# Fitting an antibody to a Paenibacillus RNA polymerase sigma subunit

A surface that mixes charged and oily groups poses a chemical problem: a binder must cover the nonpolar patches without burying charges that have no partner. Our site, on the RNA polymerase sigma subunit of Paenibacillus, is such a surface, built from helices and short loops. The binder is an antibody Fv.

Target sequence (possibly a single domain): MENELQVLMNNYNCVENTFIHKLSEESFFDFPSFWDYYNSVRVVIKETIDKPLDREISRAISFTHAKILEHIIWEYSDNNLGQIKNFPFDKLHLIIERLSFLVDGYFQGYLIDESNFDEELQNPLFNENV

Starting Fv: VH: EVQLQQPGPVLVKPGASVRMSCKASGYIFTRFNLNWVKQSHGKSLEWIGIIDPSFGYTKYNQKFKGKATLTVDTSSSTAYMELNSLTSEDSAVYYCTRTRGFGFDATILHYWGQGTSVTVSS VL: DVVLTQTPLSLPVNIGDQASISCKSTKSLEKPYGQIFLDWYLQKPGQSPQLLIYLVSVQASGVPDRFSGSGSGTDFTLKISRVEAEDLGVYYCFQGRSPPTFGSGTKLEIK

In silico complex, binder last:
């Protein structure tokens, strides 16, 4: 969990090479780092499922999720001045669905089995055909 | 590249107000918070406050509540700080600085303007 | 409020020397599961501060590898493995939790 917690916190702090840094500073939607973030949060949830909620983890998950949603909202705004390259308009609802279950799963203490998600957006760690 | 452009030195009289700007470029203005920092001559740095440019929400160091007012104009990517009721103790260099990360309650001051020198003199 | 005390206040060095600057806080900066918001800045003569190290030990982009940060609890250290002329100035530690506070400063200067 230490490594995965560090990935979460590094995204929250916009550290270089994280998904959030690429999204916010470089205006680029990078799928490899998105999955690194997503899968790291899944590990944090799994390892804390039986523990009281921690304010630092809750803050990092909540604000990172909100920041991702802010970027999505701006991509649909007529006044958007910072277009994001490689933005997944055609899979956006699948991404939002996963992030929503991720956040709810943290607060309620569960993880959705990745096989239950739409196969058009497959988590590469759970892709049996790799 | 990220730049925070601040005006040059200002001379003001005791009791007056001053409003200084911080024009941001090289990033999307609404994506990161801005802070203000005071540096008095021969003294350390003091954090004044933080503003979220998306919503205008602010948080102040208790020492500067009532003294400083932070605002933004998102259409011009510019932040402002107003200091009121100036005294000689307000003479300092004032910096605007942009965060890394999202922490309103935990901040990293990554990019700095060049500072505005304010001199309060009768 | 957290007070950060730096030692030494003045650090005379020769070019090529190692340098070490201490920052001590009045209370622990540790939190369970949380990161330590302890950063280091350099203010060169006539310039604004620039970020060197954040989160105790993470180098900011473009900062030479000769700068390293370490520490925990209340005790933190900035090290410069080989001082260069461009490293001269005042070094500040900083803790970023509200209200954020700066250290007293350490002037690095040539003997």
């Amino acid at each position: 969990m230490e490594n995965e917690l560090q990935v979460l916190m590094n995204n929250y702090n916009c550290v270089e090479n994280t998904f959030i840094h690429k999204l916010s500073e470089e205006s680029f939607f990078d799928f490899p780092s998105f999955w690194d973030y997503y899968n790291s949060v899944r590990v944090v949830i799994k390892e804390t499922i039986d523990k009281p909620l921690d304010r630092e983890i809750s803050r990092a998950i909540s604000f990172t999720h909100a920041k991702i949603l802010e970027h999505i909202i701006w991509e649909y705004s007529d006044n958007n001045l910072g277009q994001i390259k490689n933005f997944p308009f055609d899979k956006l609802h699948l991404i939002i669905e996963r992030l929503s279950f991720l956040v709810d799963g943290y607060f309620q203490g569960y993880l959705i089995d990745e096989s239950n998600f739409d196969e058009e957006l497959q988590n590469p760690l759970f892709n049996e055909n790799v | 590249e990220v730049q925070l452009q601040q005006p040059g030195p200002v001379l003001v009289k005791p009791g007056a107000s001053v409003r200084m700007s911080c024009k941001a470029s090289g990033y999307i203005f609404t994506r990161f918070n801005l802070n203000w920092v005071k540096q008095s001559h021969g003294k350390s740095l003091e954090w004044i406050g933080i503003i979220d440019p998306s919503f205008g929400y602010t948080k102040y160091n208790q020492k500067f509540k009532g003294k400083a007012t932070l605002t933004v104009d998102t259409s011009s990517s510019t932040a402002y700080m107003e200091l009121n009721s100036l005294t000689s103790e307000d003479s300092a260099v004032y910096y605007c600085t942009r965060t890394r990360g999202f922490g309103f309650d935990a901040t990293i001051l990554h990019y700095w303007g060049q500072g505005t020198s304010v001199t309060v003199s009768s | 409020d957290v007070v950060l005390t730096q030692t030494p206040l003045s650090l005379p060095v020769n070019i090529g020397d190692q340098a070490s600057i201490s920052c001590k806080s009045t209370k622990s900066l540790e939190k369970p599961y949380g990161q330590i918001f302890l950063d280091w800045y350099l203010q060169k003569p006539g310039q604004s501060p620039q970020l060197l190290i954040y989160l105790v030990s993470v180098q900011a982009s473009g900062v030479p590898d000769r700068f390293s940060g370490s520490g925990s609890g209340t005790d933190f250290t900035l090290k410069i493995s080989r001082v260069e002329a461009e490293d001269l100035g005042v070094y500040y530690c900083f803790q970023g939790r509200s209200p954020p506070t700066f250290g007293s400063g350490t002037k690095l200067e040539i003997k």

All structures and outcomes here come from computer prediction, and none was measured at the bench. H: and L: mark the antibody's heavy and light chains, and unprefixed residues belong to the target. Numbering runs sequentially along each chain. Each step modifies the current lead, initially the starting Fv, and is compared with it.

## 1. H:Arg98→Lys and H:Gly101→Ser

Both swaps lie in CDR-H3, where H:Arg98 forms a salt bridge with Glu25 and H:Gly101 brushes Tyr12, Asn13 and Cys14.

The modelled interface deteriorates sharply, and the pair is dropped. No reliable binding geometry emerges. Lysine may not reproduce arginine's reach, or serine may crowd a spot suited to glycine.

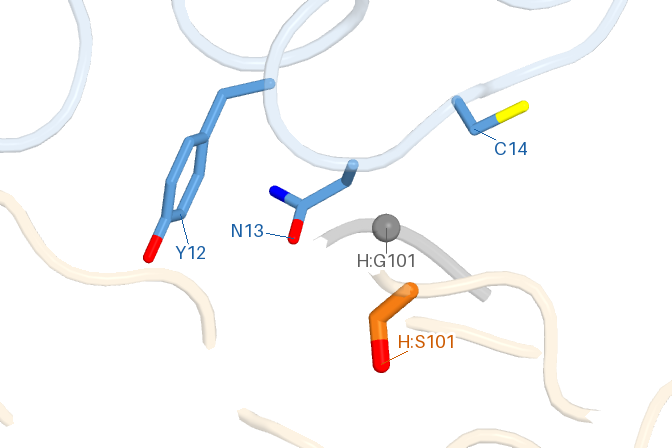
H:Gly101→Ser beside Tyr12, Asn13 and Cys14, with the old side chain gray, the new one orange and target residues blue. The close-ups each come from a single predicted structure, whose polar contacts are dashed; the text goes by what most predictions agree on, which may be fewer bonds.

## 2. H:Arg31→Leu and H:Phe32→Leu

In CDR-H1, H:Arg31 hydrogen-bonds to Ser27, His71 and the Ser24 backbone. H:Phe32 rests against Cys14, Ser24 and Glu25.

The variant performs about equally in silico, so the lead stands. H:Leu31 lies against Glu70 and His71, its backbone bonding to Lys67, while H:Leu32 hardly reaches the target. New contacts, including H:Ile28 on Trp74, may offset the losses.

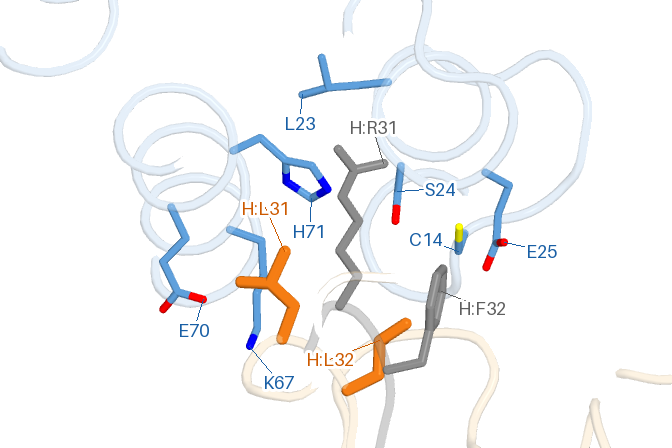
H:Arg31→Leu and H:Phe32→Leu near Cys14, Ser24, Glu25, Lys67, Glu70 and His71.

## 3. H:Phe102→Ala and L:Tyr33→Phe

H:Phe102 of CDR-H3 sits among Tyr12, Ile20 and Lys67. L:Tyr33 of CDR-L1 covers Met1, Leu5, Asp54 and Ile57 and hydrogen-bonds to Lys51.

This pair underperforms in silico and is set aside. Alanine gains a backbone bond with Tyr12 but loses Ile20, and L:Phe33 retains only Leu5 and Asp54. Either the reduced packing or the missing hydroxyl could be responsible.

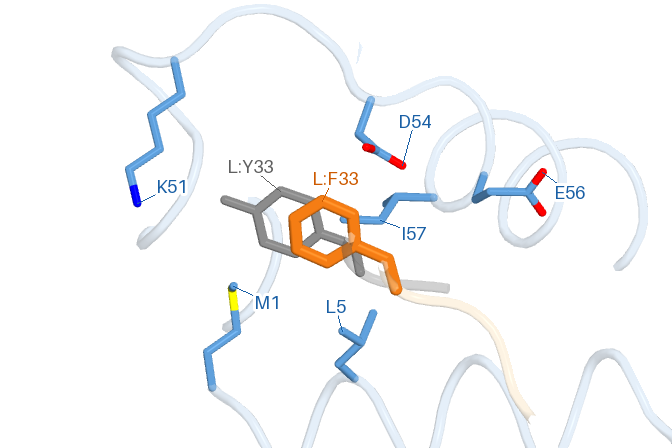
L:Tyr33→Phe with Met1, Leu5, Lys51, Asp54 and Ile57.

## 4. H:Phe32→Tyr and L:Leu55→Tyr

H:Phe32 touches Cys14, Ser24 and Glu25, while L:Leu55 of CDR-L2 leans on Asn13.

A large deterioration of the modelled interface rules the pair out. The complex is too uncertain to read contacts from. Both swaps add bulk, so crowding at either position is plausible.

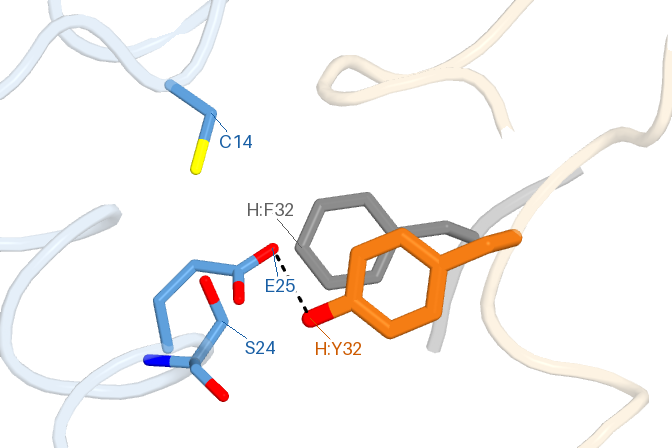
H:Phe32→Tyr beside Cys14, Ser24 and Glu25.

## 5. H:Phe102→Leu and L:Pro32→Thr

H:Phe102 contacts Tyr12, Ile20 and Lys67. In CDR-L1, L:Pro32 only grazes Asp54 and Glu56.

The modelled interface holds level, and the lead is retained. Leucine keeps the ring's partners, adds Thr64 and forms a backbone bond with Tyr12, while threonine makes no lasting contact. A sizeable aliphatic group can apparently stand in for the ring.

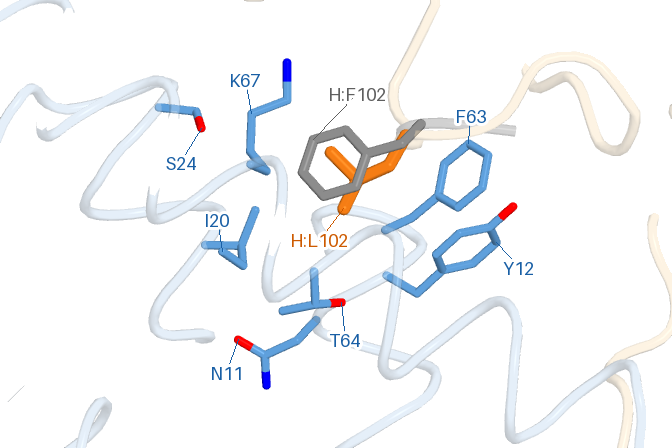
H:Phe102→Leu among Tyr12, Ile20, Thr64 and Lys67.

## 6. H:Gly103→Phe and L:Pro32→Tyr

Rings replace two residues that make little contact: H:Gly103, near Tyr12 in CDR-H3, and L:Pro32, near Asp54 and Glu56.

The variant underperforms badly in silico and is discarded. It finds no dependable placement on the target. One rigid ring may be too bulky for its space, though we cannot say which.

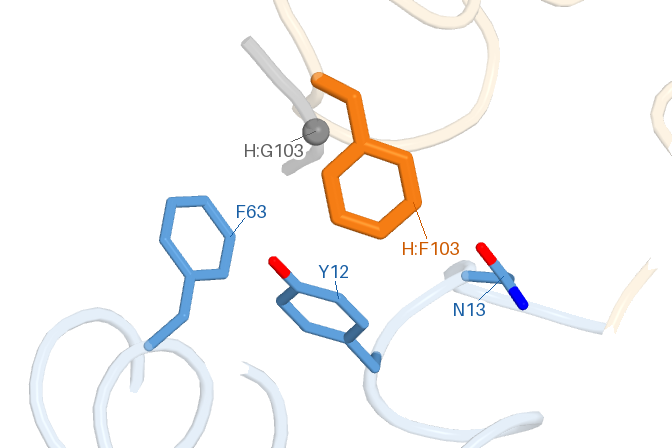
H:Gly103→Phe with Tyr12, Asn13 and Phe63.

## 7. H:Arg98→Asn and H:Phe102→Ile

These swaps alter the salt bridge to Glu25 and the ring lying against Tyr12, Ile20 and Lys67.

The modelled interface deteriorates severely, leaving the lead in place and no trustworthy structure. Steps 1 and 7 both remove H:Arg98, which makes its loss a suspect. Isoleucine, which branches closer to the backbone than leucine, could also fit poorly.

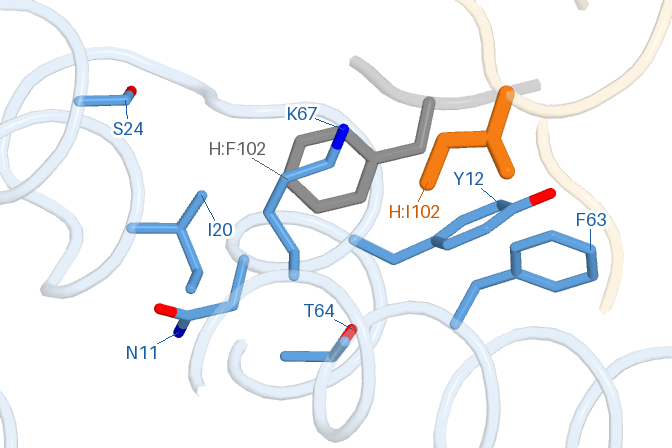
H:Phe102→Ile near Tyr12, Ile20, Phe63 and Lys67.

## 8. H:Arg31→Phe and H:Arg100→Leu

H:Arg31 bonds to Ser24, Ser27 and His71. H:Arg100, in CDR-H3, bonds to the Cys14 backbone and pairs with Glu16.

In silico the result is roughly a tie, and neither swap is kept. H:Phe31 meets Glu70, His71 and Trp74, and H:Leu100 touches Cys14, but H:Phe32 loses its packing. New nonpolar contact seems to compensate for the lost bonds.

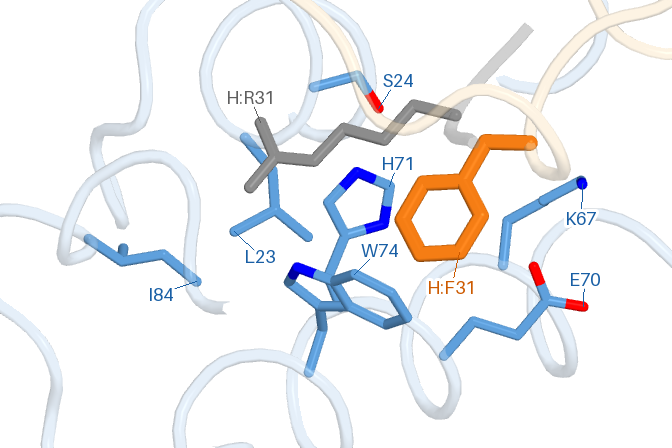
H:Arg31→Phe with Ser24, Lys67, Glu70, His71 and Trp74.

## 9. H:Phe32→Lys and L:Arg97→Gln

H:Phe32 lies on Cys14, Ser24 and Glu25. L:Arg97 of CDR-L3 pairs with Glu56 but sits near the like-charged Arg59.

Little changes in silico, so the lead stays. H:Lys32 forms a salt bridge with Glu25, while the glutamine has no stable partner. The bridge gained may balance the bridge lost.

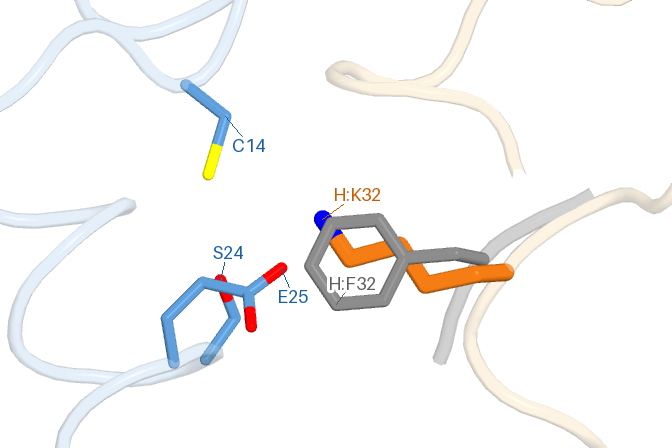
H:Phe32→Lys beside Cys14, Ser24 and Glu25.

## 10. H:Phe102→Asp and L:Ser61→Lys

H:Phe102 packs with Tyr12, Ile20 and Lys67, and L:Ser61 of CDR-L2 skims Glu16.

The modelled interface deteriorates, and both swaps are rejected. Aspartate touches only Lys67, and L:Lys61 rests on Glu16, but neither forms a salt bridge. A short, charged side chain probably suits the nonpolar surroundings of H:102 poorly.

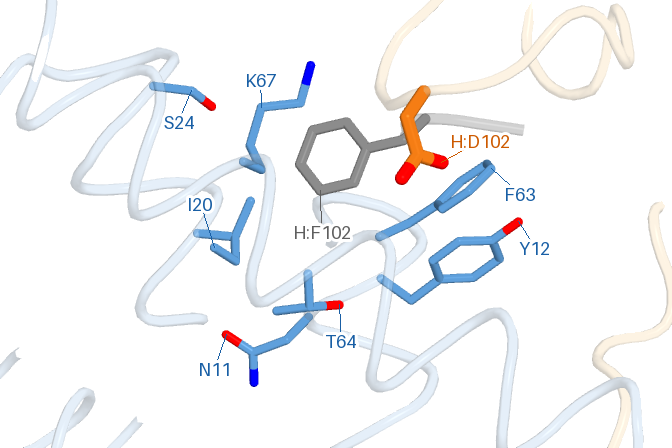
H:Phe102→Asp with Tyr12, Ile20 and Lys67.

## 11. H:Ala106→Tyr and L:Gln35→Phe

H:Ala106 of CDR-H3 just reaches Arg59. L:Gln35 of CDR-L1 lies on Met9 and hydrogen-bonds to Asn10 and Asn13.

The variant underperforms the lead in silico and goes no further. Tyrosine settles against Arg59, and phenylalanine keeps Met9 but cannot bond to the asparagines. Losing those bonds is a likely cost, although the tyrosine may contribute.

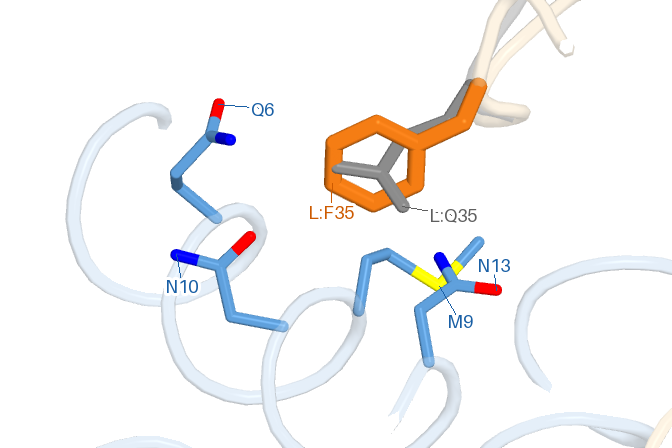
L:Gln35→Phe near Gln6, Met9, Asn10 and Asn13.

## 12. H:Phe32→Lys and H:Gly103→Leu

H:Phe32 contacts Cys14, Ser24 and Glu25, whereas H:Gly103 scarcely meets Tyr12.

The modelled interface improves, and this variant becomes the current lead. H:Lys32 again pairs with Glu25. H:Leu103 packs between Tyr12 and Phe63, and H:Phe102 now reaches Phe63 too. Leucine may fill space that the phenylalanine of step 6 could not fit. Since the lysine brought no net gain in step 9, leucine is a plausible driver, but the differing partner swaps leave this unproven.

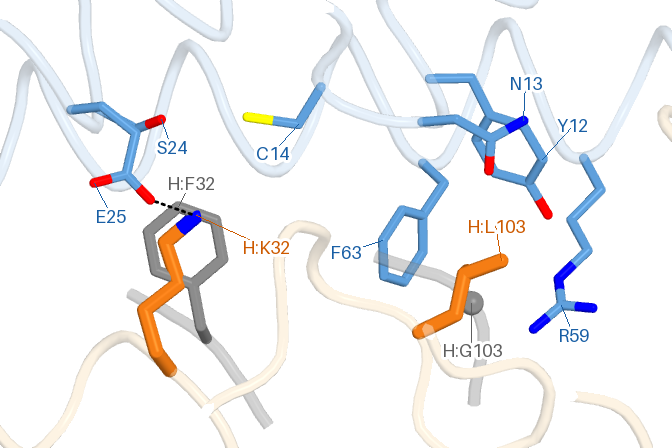
H:Phe32→Lys and H:Gly103→Leu with Tyr12, Cys14, Ser24, Glu25 and Phe63.

## 13. H:Phe102→Ser and L:Leu55→Asn

In the current lead, H:Phe102 touches Ser24, Phe63, Lys67 and His71, while L:Leu55 lightly meets Asn13 and Val15.

The pair underperforms by a wide margin in silico and is abandoned. No credible complex is predicted. Serine probably leaves the ring's space unfilled, though changing L:Leu55 also accompanied the failure in step 4.

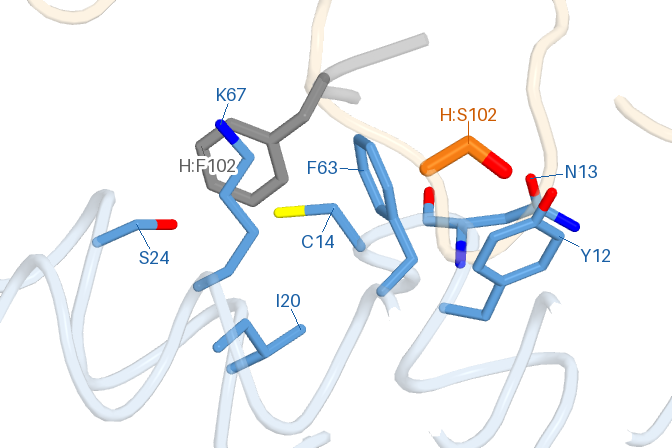
H:Phe102→Ser, laid onto the earlier design's pose, near Ile20, Ser24, Phe63 and Lys67.

## 14. H:Ile28→Arg and H:Arg100→Leu

H:Ile28 of CDR-H1 rests on Trp74. H:Arg100 pairs with Glu16 and hydrogen-bonds to His21 and the Cys14 backbone.

This variant outperforms the lead in silico and replaces it. H:Arg28 stays against Trp74 and adds a bond to its backbone. H:Leu100 packs on Cys14 and Glu25, while H:Phe102 gains Cys14 and Ile20. Closer packing may outweigh the lost salt bridge, but neither swap can be credited alone.

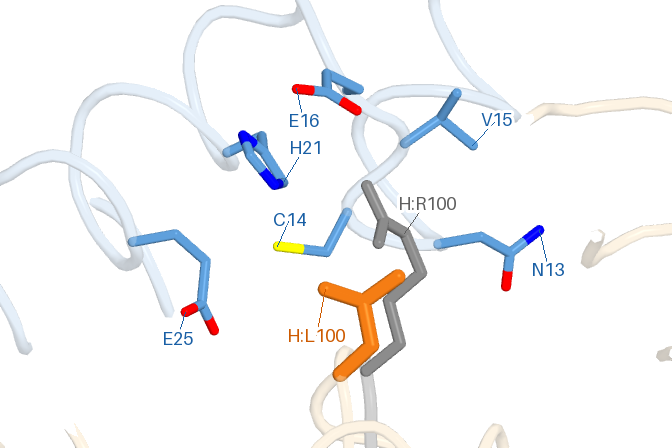
H:Arg100→Leu with Cys14, Glu16, His21 and Glu25.

## 15. H:Arg31→Phe and H:His110→Leu

H:Arg31 now lies against His71 and Trp74 without its original hydrogen bonds. H:His110 of CDR-H3 is in marginal contact with Glu25.

The modelled interface improves, and both swaps carry forward. Each new residue keeps its predecessor's partners, and L:Lys31 loses a salt bridge with Glu56, so the contacts do not explain the gain. Phenylalanine may suit the aromatic patch, although step 8, in another background, showed no net benefit.

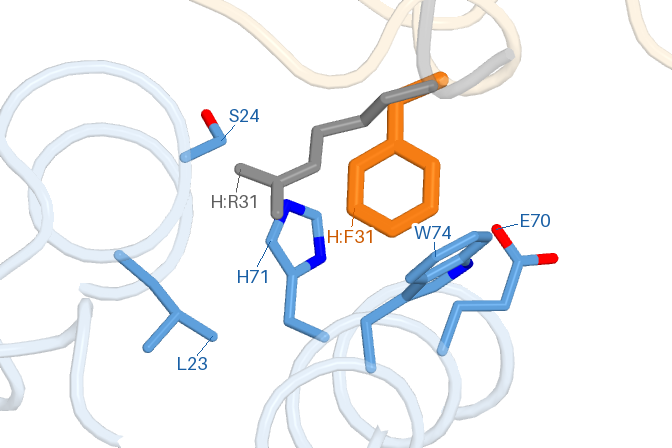
H:Arg31→Phe beside Glu70, His71 and Trp74.

## 16. H:Ser54→Gly and L:Ala60→Leu

H:Ser54 of CDR-H2 has no consistent target contact, and L:Ala60 of CDR-L2 brushes Glu16.

The modelled interface is essentially unchanged, so neither swap is adopted. Framework residue L:Tyr54 gains a bond to Glu16, but the swapped positions remain peripheral, which probably explains the small effect.

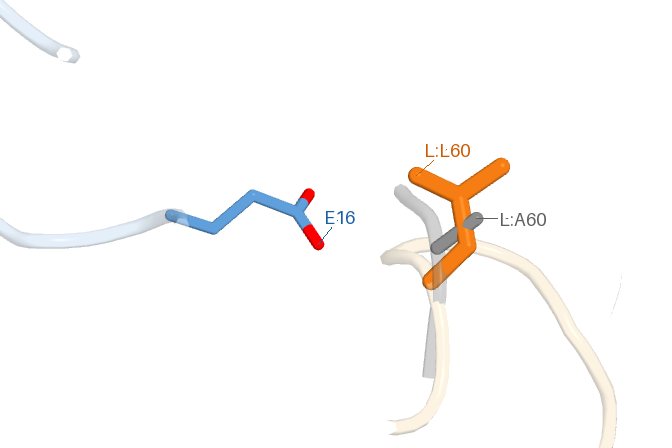
L:Ala60→Leu next to Glu16.

## What this target wants

The best design comes from step 15 and far outperforms the starting Fv in silico, with a confidently predicted interface. It carries H:Ile28→Arg, H:Arg31→Phe, H:Phe32→Lys, H:Arg100→Leu, H:Gly103→Leu and H:His110→Leu.

Final Fv: VH: EVQLQQPGPVLVKPGASVRMSCKASGYRFTFKNLNWVKQSHGKSLEWIGIIDPSFGYTKYNQKFKGKATLTVDTSSSTAYMELNSLTSEDSAVYYCTRTLGFLFDATILLYWGQGTSVTVSS VL: DVVLTQTPLSLPVNIGDQASISCKSTKSLEKPYGQIFLDWYLQKPGQSPQLLIYLVSVQASGVPDRFSGSGSGTDFTLKISRVEAEDLGVYYCFQGRSPPTFGSGTKLEIK

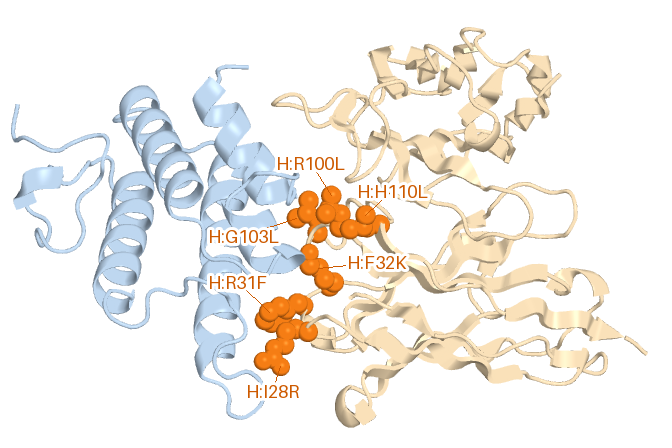
The final complex, with the target pale blue, the binder pale orange and side chains that differ from the start as orange spheres.

The predictions favor a hydrophobic CDR-H3 center: H:Leu100 on Cys14, H:Leu103 between Tyr12 and Phe63, and H:Phe102 against Cys14, Ile20, Phe63, Lys67 and His71. Alongside it, H:Phe31 covers His71 and Trp74, and the long H:Arg28 side chain also packs on Trp74.

Complementary charges flank this center, with H:Lys32 and H:Arg98 pairing with Glu25, and H:Asp105 with Arg59. The favored light chain combines packing with hydrogen bonds: L:Tyr33 at Leu5, Asp54 and Ile57, L:Gln35 at Met9 and Asn13, and L:Tyr54 at Val15 and Glu16.

Because swaps came in pairs, the cautions are provisional. The predictions argue against small or polar residues at H:102, a ring at H:103, removing the polar groups of L:Tyr33 or L:Gln35, and replacing H:Arg98, H:Gly101 or L:Leu55.